# A minibinder on the helices and strands of UbiJ

A leucine on one helix of UbiJ, a ubiquinone biosynthesis protein from Burkholderiales, lay at the middle of this binding site. A 68-residue minibinder with three helices gathered aromatic side chains around it and reached outward to neighbouring helices and strands.

Target sequence, possibly a single domain of the protein: MQSMSTAPSFPIPKPPDWLLHEMQQRVVLLLNHVMQQEPEALARLKRQKGQVAGIESAWVAMKLRVTPAGLLDLAEADAEPDLSLKVLEANPLSILQTLLSGEKPRMEVSGDVMLAAEVNWLVDHVRWDVEEDLSRILGDVPAHTLMKAVRGIGDTLKAFIAPKMQKPSHPESTTS

Starting binder: QELEAIFAFLFSDDFFDLTYGIAEHYRAAYEEGDEEAVEWLERYIRYFKGNPRLYRYFERYVRELKAR

Predicted starting complex, target first:
């Protein structure tokens, strides 16, 4: 703890744009690493080639385009997202503090329901291998925190998807 | 503490080595007939510019793949 002059409740300074870009690149590499460990994930994403998913927060917007390999690449800043996730927290520190407390950050979703369904599938099916690998590298607490963020995204996507997909009142017991 | 550990890992050479195998998926897509996959692989290796050893390795990898 070296921040003796800064209170935890104060906003932190926004990083320079070059550092945010470097972090976004590394996030893409990590996401691709995680997804490539699940072969069905890449096969599903290949069918969404060219689609853009955007994540927007107070500090930064990050847009991800699906590539021919079923992996992700950073899209142009002015690319029009087909699916948009807006994080309503004030800054990344507030997001992290919320996740560490076990709570879900507030988020809004808009856009393509089919892409949302594919992203929700990824959340539901990739999580097990991700937690084990990340725990070995990052330690148990950071890995669980990241997994909570992923599950929160999935819950938000499910809430967005359900009213638009009109399902029978008796879902199949083993397939939902 | 935990935030510092995450940032240290993300900016480490070990992080880049962890992601080393991803290029194989672009190569496989190219061999399956998606001619655009080589162009995407060329874009992807630029993510490794923070590690000059891996960047030069992948530059050669792409050059040799295109020569086939």
């Amino acid at each position: 703890m070296q921040s003796m002059s800064t209170a935890p409740s104060f906003p932190i300074p926004k990083p320079p744009d070059w550092l945010l870009h470097e972090m976004q690149q590394r996030v893409v590499l990590l996401l691709n690493h995680v997804m490539q460990q699940e072969p069905e994930a890449l096969a599903r994403l290949k069918r969404q080639k060219g689609q853009v998913a955007g994540i927007e927060s107070a500090w930064v917007a990050m847009k991800l385009r699906v590539t021919p390999a079923g992996l992700l690449d950073l899209a142009e800043a002015d690319a029009e997202p087909d699916l948009s996730l807006k994080v309503l927290e004030a800054n990344p520190l507030s997001i992290l503090q919320t996740l560490l407390s076990g709570e879900k950050p507030r988020m809004e979703v808009s856009g393509d329901v089919m892409l949302a369904a594919e992203v929700n599938w990824l959340v539901d099916h990739v999580r097990w291998d991700v937690e084990e690998d990340l725990s070995r590298i990052l330690g148990d607490v950071p890995a669980h925190t990241l997994m909570k963020a992923v599950r929160g995204i999935g819950d938000t996507l499910k809430a967005f998807i359900a009213p638009k997909m009109q399902k029978p009142s008796h879902p199949e017991s083993t397939t939902s | 503490q935990e935030l510092e550990a995450i940032f240290a890992f993300l900016f480490s050479d070990d992080f880049f080595d962890l992601t080393y195998g991803i290029a194989e998926h672009y190569r496989a897509a190219y061999e399956e007939g998606d001619e655009e996959a080589v162009e995407w692989l060329e874009r992807y290796i630029r993510y490794f510019k923070g590690n000059p050893r891996l960047y030069r390795y992948f530059e050669r990898y792409v050059r040799e793949l295109k020569a086939r």

All structures here were computer models, and every effect on binding was predicted from them rather than measured. Each round edited the working design, meaning the best binder so far, and was compared with it.

## The strands and the surroundings of target Leu29

Round 1 changed tryptophan 40 to tyrosine, which was predicted to be harmless but no improvement, so Trp40 stayed. From the binder's third helix, the tryptophan had covered target Arg65, Thr67, Pro68 and Asp73. The smaller ring reached only Thr67 and Pro68, suggesting that partial coverage could suffice.

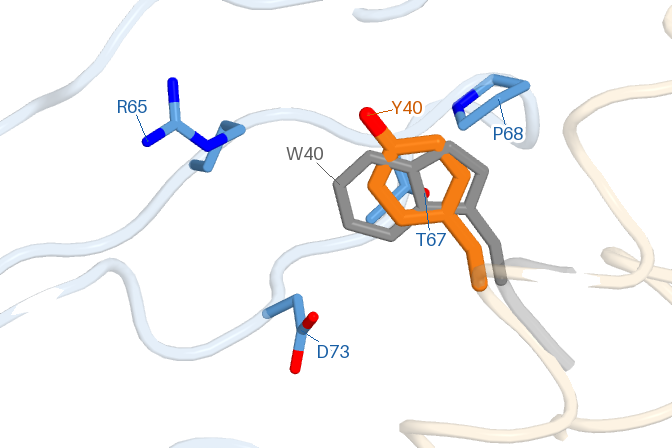
Tryptophan 40 to tyrosine beside target Arg65, Thr67, Pro68 and Asp73, with the old side chain gray, the new one orange and the target blue. These views use one predicted model apiece and draw its polar contacts as dashes; the discussion ignores those that don't recur across predictions.

In round 2, tyrosine 47 to leucine brought a large predicted loss. This third-helix tyrosine had rested against target Gln25, Val28 and Leu29 while hydrogen bonding to Asp73 and the backbone of Leu74. The variant could not be placed reliably on the target. Leucine has neither a ring nor a hydroxyl, so it probably could not serve both the nonpolar and the polar partners.

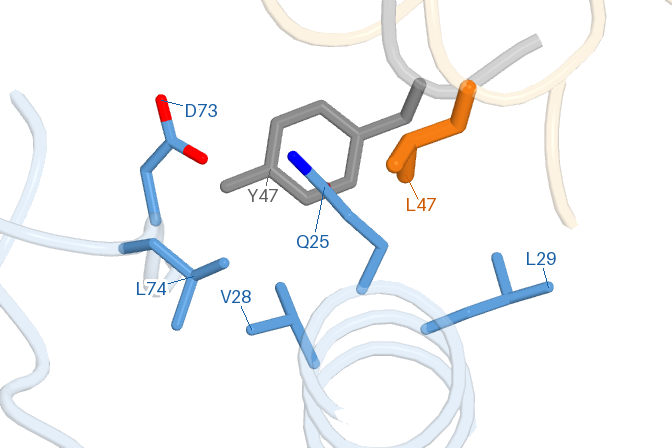
Tyrosine 47 to leucine, with target Gln25, Val28, Leu29, Asp73 and Leu74.

Round 3 combined leucine 18 to methionine with tyrosine 44 to aspartate, and the design was predicted to bind far more weakly. Leu18, in the second helix, had touched target His33 and Ile137, while Tyr44, in the third, lay on target Leu29. No dependable complex emerged. Placing a charge against leucine was a plausible cost, but neither edit was tested alone.

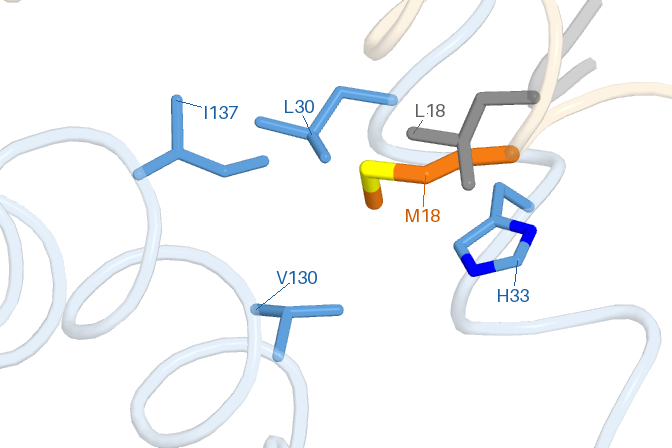
Leucine 18 to methionine, with target Leu30, His33, Val130 and Ile137.

Tyrosine 47 to tryptophan, in round 4, was expected to reduce affinity, and the binding geometry was again uncertain. Aromatic character alone seemed insufficient: the bulkier indole probably could not reproduce tyrosine's fit and its hydrogen bonds to target Asp73 and Leu74.

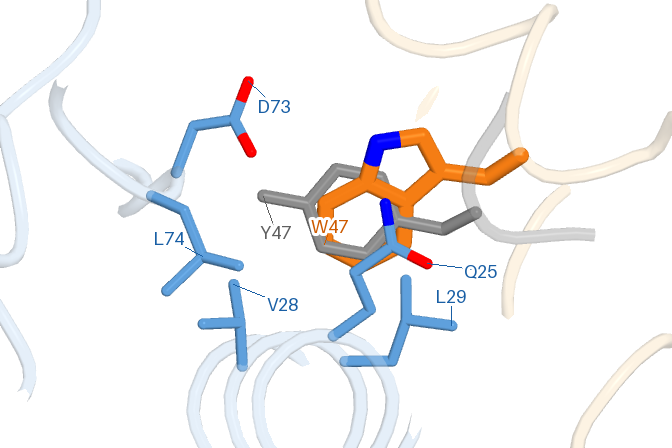
Tyrosine 47 to tryptophan, with target Gln25, Val28, Leu29, Asp73 and Leu74.

## Around target Arg26, Asn32 and Gln36

Round 5 paired leucine 10 to tryptophan with aspartate 34 to tryptophan and was predicted to be very harmful. Leu10, in the first helix, had leaned on target Arg26 and hydrogen bonded to it through its backbone. Asp34, in a loop, only grazed target Pro68. Crowding at position 10 was a possibility, but without a trustworthy model the cause remained open.

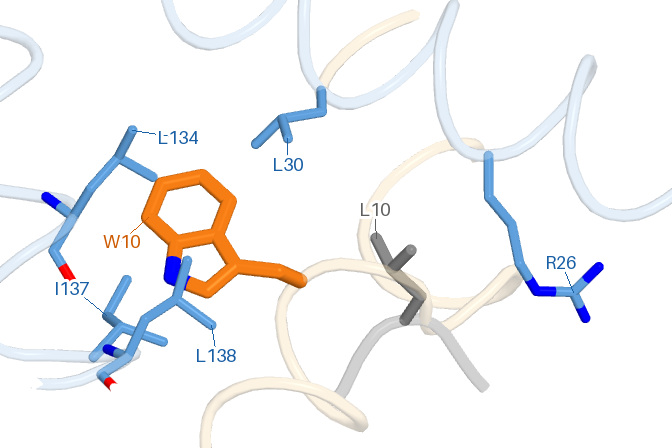
Leucine 10 to tryptophan, laid onto the earlier design's pose, with target Arg26, Leu30, Leu134, Ile137 and Leu138.

Round 6 changed glutamate 2 to serine and histidine 25 to leucine, leaving predicted binding about the same, and neither was adopted. Near the binder's N terminus, serine gave up contacts with target Val141 and Pro142. In the second helix, His25 had hydrogen bonded to target Gln36 and touched Leu42, whereas leucine met target Leu71. The histidine's hydrogen bond therefore appeared dispensable.

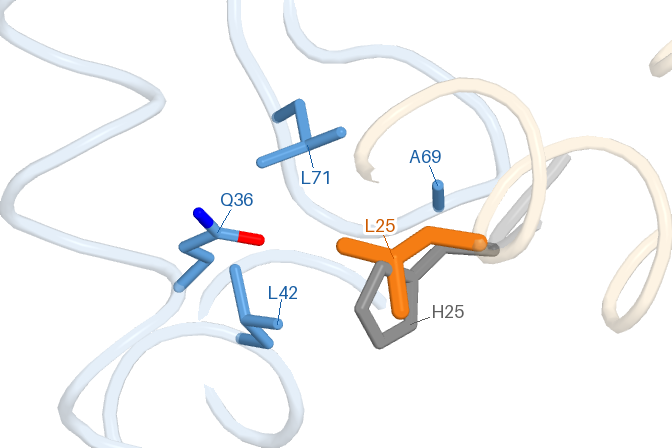
Histidine 25 to leucine, with the old binder laid onto the new pose, near target Gln36, Leu42, Ala69 and Leu71.

In round 7, isoleucine 22 to glutamine and histidine 25 to alanine gave a predicted gain, and both entered the working design. Ile22, also in the second helix, had sat against target Asn32, His33 and Leu71. Glutamine kept the Asn32 and Leu71 contacts and added hydrogen bonds to Asn32 and the backbone of target Leu29. Ala25 exchanged histidine's partners for target Leu71. An amide plausibly suited this partly polar patch, although the gain belonged to the pair.

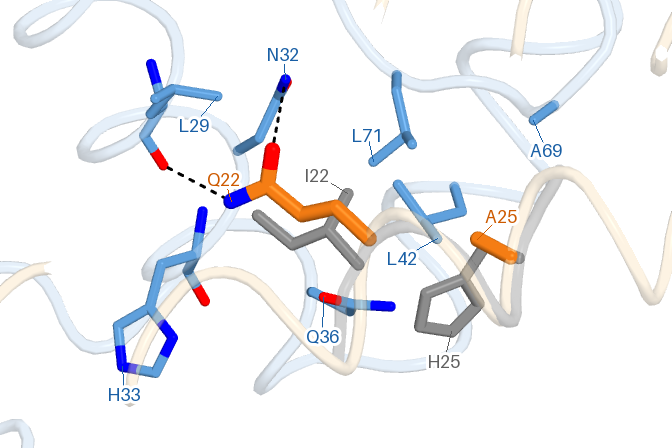
Isoleucine 22 to glutamine and histidine 25 to alanine, with target Leu29, Asn32, His33, Gln36, Leu42, Ala69 and Leu71.

Leucine 10 to methionine, in round 8, made no appreciable predicted difference and was not kept. Methionine preserved both interactions with target Arg26 and also reached Val27. A flexible nonpolar chain seemed to fit, but the added contact bought nothing evident.

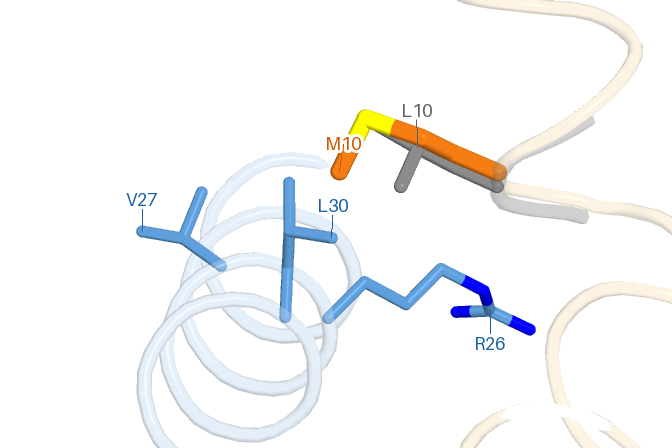
Leucine 10 to methionine, with target Arg26, Val27 and Leu30.

With leucine 10 to isoleucine and phenylalanine 15 to leucine, the round 9 design was predicted to bind more weakly. Ile10 kept the backbone hydrogen bond but shifted its packing from target Arg26 to Met23. In the second helix, Phe15 had spanned target Arg26, Leu29 and Leu30, while leucine reached only Arg26. Binder Phe7 and Phe11 also lost target Met23. Poorer coverage of the target helix probably mattered, and either edit could have contributed.

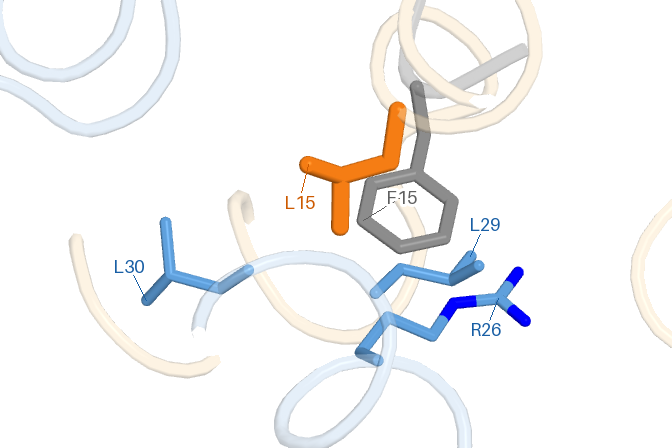
Phenylalanine 15 to leucine, with target Arg26, Leu29 and Leu30.

## The flanks near target Ile137, Leu100 and His33

Round 10 changed aspartate 14 to glutamate, which was expected to enhance affinity and was carried forward. The aspartate, early in the second helix, had no lasting target contact. Glutamate rested against target Ile137, so its additional methylene apparently supplied useful reach without altering the charge.

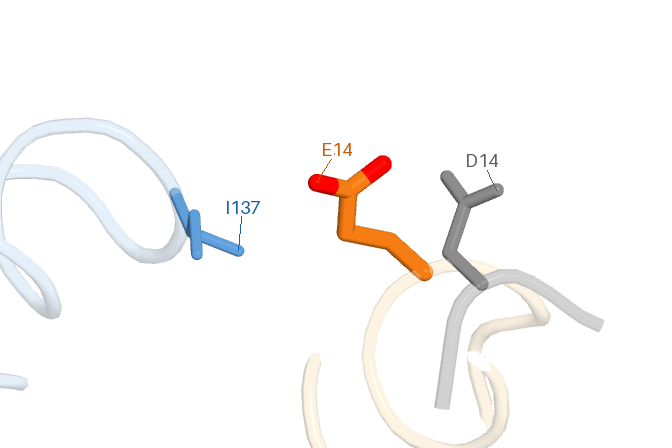
Aspartate 14 to glutamate beside target Ile137.

Round 11 made the edits glutamate 2 to serine and phenylalanine 16 to methionine. The design was predicted to bind more tightly and became the working design. Ser2 let go of target Leu100 and Val141, and Met16, in the second helix, only brushed target Arg26, on which the phenylalanine had rested.

These local losses did not explain the gain, but a small rearrangement might have. Binder Glu14 formed a salt bridge with target Arg136, binder Leu10 reached target Leu30, and binder Tyr26 regained a hydrogen bond to target Thr67. Meanwhile, binder Tyr47 lost its contacts with target Val28 and Leu74.

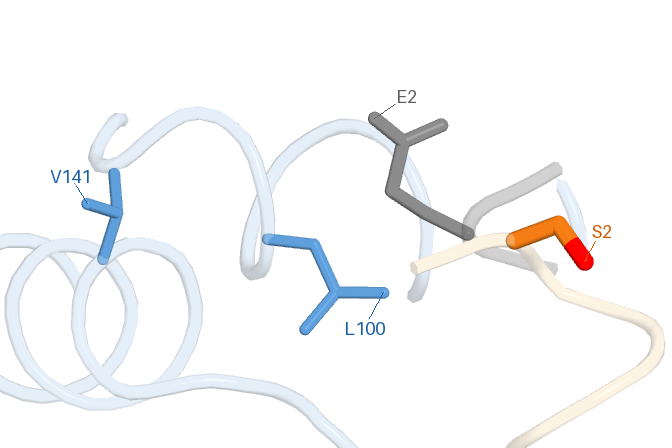
Glutamate 2 to serine, with target Leu100 and Val141.

Leucine 18 to serine was predicted to be harmful in round 12. Serine replaced the packing against target His33 with a hydrogen bond, and a distant salt bridge between binder Arg43 and target Asp73 disappeared. The new hydrogen bond apparently did not repay the lost nonpolar surface.

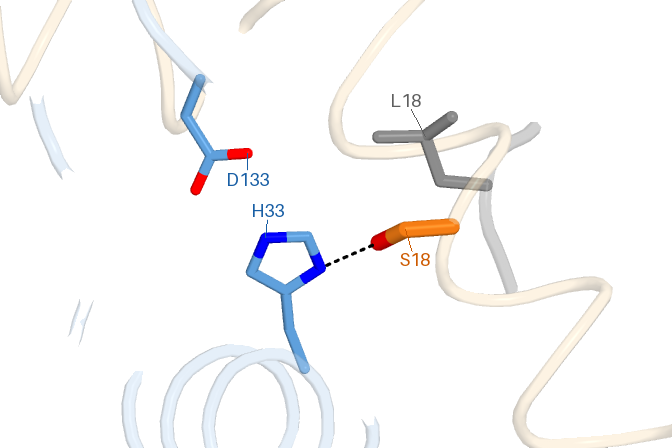
Leucine 18 to serine, with target His33 and Asp133.

## The strand edge and the binder's periphery

Round 13 joined tryptophan 40 to tyrosine with asparagine 51 to tyrosine, for a predicted loss. Tyr40 kept target Thr67, Pro68 and Asp73 but lost Arg65, and binder Glu14 lost its salt bridge. Loop position 51 made no steady contact with either side chain. Tyr40 had been tolerated in round 1, but on a different working design, so Tyr51 could not be singled out.

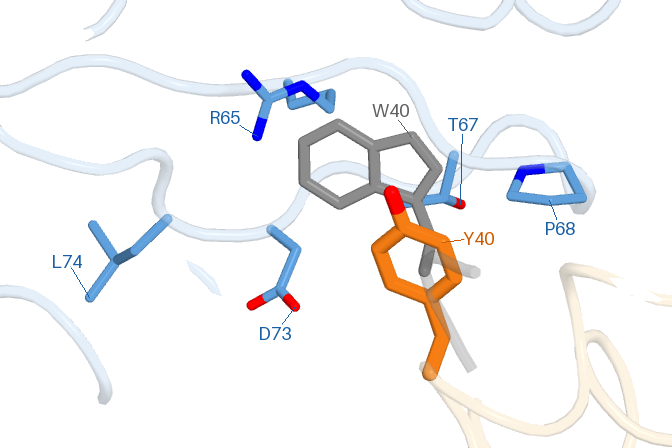
Tryptophan 40 to tyrosine, with target Arg65, Thr67, Pro68, Asp73 and Leu74.

Arginine 27 to tyrosine, in round 14, was expected to reduce affinity. Neither side chain at this second-helix position held a target contact. Neighbouring Tyr26 lost its hydrogen bond to target Thr67, while binder Tyr47 recovered target Val28 and Leu74. These mixed changes offered no clear explanation.

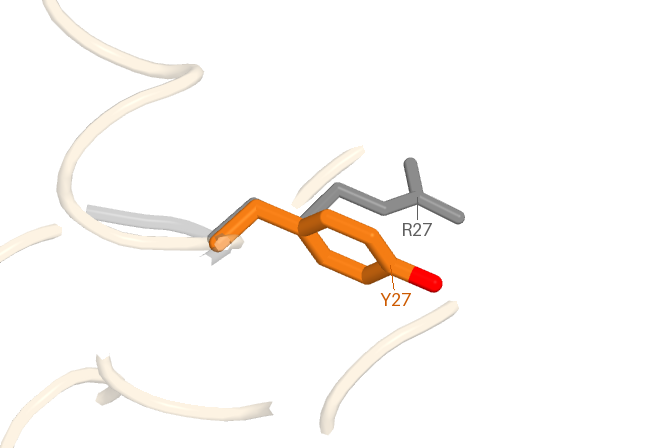
Arginine 27 to tyrosine, with no target residue close enough to be drawn.

In round 15, leucine 3 to proline was predicted to be harmless, though with no gain it was set aside. Leu3 had touched target Leu96 and Gln97, and proline held neither. These contacts seemed expendable, and proline is often tolerated at the start of a helix.

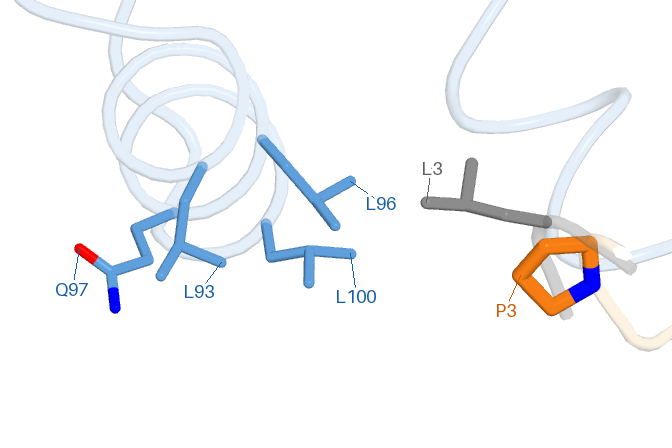
Leucine 3 to proline, with target Leu93, Leu96, Gln97 and Leu100.

## The patches around target Leu138, Asp73 and Arg136

Round 16 changed isoleucine 6 to aspartate and tyrosine 47 to valine, and much weaker binding was predicted. Ile6, in the first helix, had nestled against target Leu100 and Leu138, whereas aspartate touched Ile137. Val47 kept target Gln25 and Leu29 but lost Asp73 and its hydrogen bond. This agreed with the earlier losses at position 47, although a charge on a nonpolar patch could also have hurt.

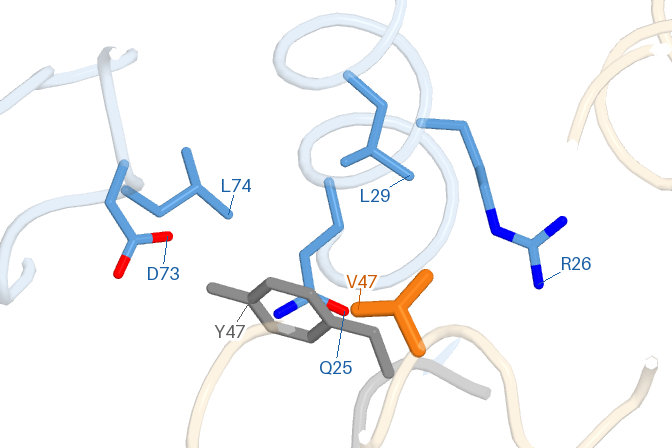
Tyrosine 47 to valine, with target Gln25, Arg26, Leu29, Asp73 and Leu74.

Glutamate 14 to histidine and aspartate 34 to tyrosine produced a large predicted loss in round 17. Glu14 had paired with target Arg136, despite lying near the like-charged Asp133, and histidine merely touched that arginine. Asp34 had by now paired with target Lys49 and rested on Pro68, while tyrosine scarcely reached the lysine. Removing both salt bridges was the likely cost, though their shares were unknown.

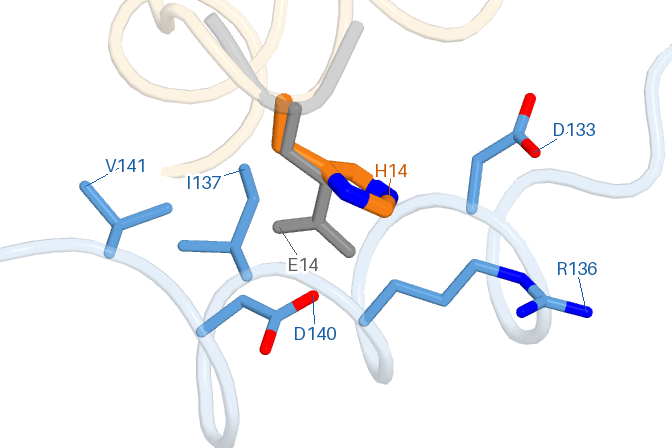
Glutamate 14 to histidine, with the old binder laid onto the new pose, near target Asp133, Arg136, Ile137, Asp140 and Val141.

## The interface as a whole

The best design came from round 11: QSLEAIFAFLFSDEFMDLTYGQAEAYRAAYEEGDEEAVEWLERYIRYFKGNPRLYRYFERYVRELKAR

It differed from the start by Ser2, Glu14, Met16, Gln22 and Ala25. Its interface was modelled with confidence, and it was predicted to bind far more tightly than the starting binder.

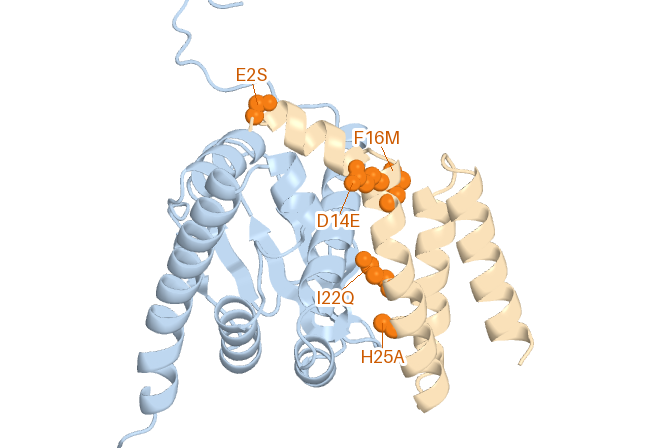
The final complex, with the target pale blue, the binder pale orange and the side chains that differ from the start as orange spheres.

The predictions favored a nonpolar core over target Leu29, supplied by binder Phe15, Tyr44, Tyr47 and Phe48. Position 47 preferred tyrosine, probably because its hydroxyl also reached target Asp73. Leucine or methionine suited position 10 against target Arg26, and leucine was preferred to serine at position 18 against target His33.

Around that core, they favored glutamine 22 together with alanine 25 near target Asn32 and Leu71, glutamate at 14 near target Arg136 and Ile137, and retaining Asp34 opposite target Lys49. Trp40 covered the strand edge, where tyrosine offered no advantage, and the contacts of positions 2 and 3 seemed optional.

The predictions argued against replacing Tyr47 or Arg27. On the evidence of paired edits only, they also argued against aspartate at the nonpolar contacts of positions 6 and 44, bulky tryptophan at 10, a smaller side chain at 15, and removal of the acids that paired with the target's positive charges.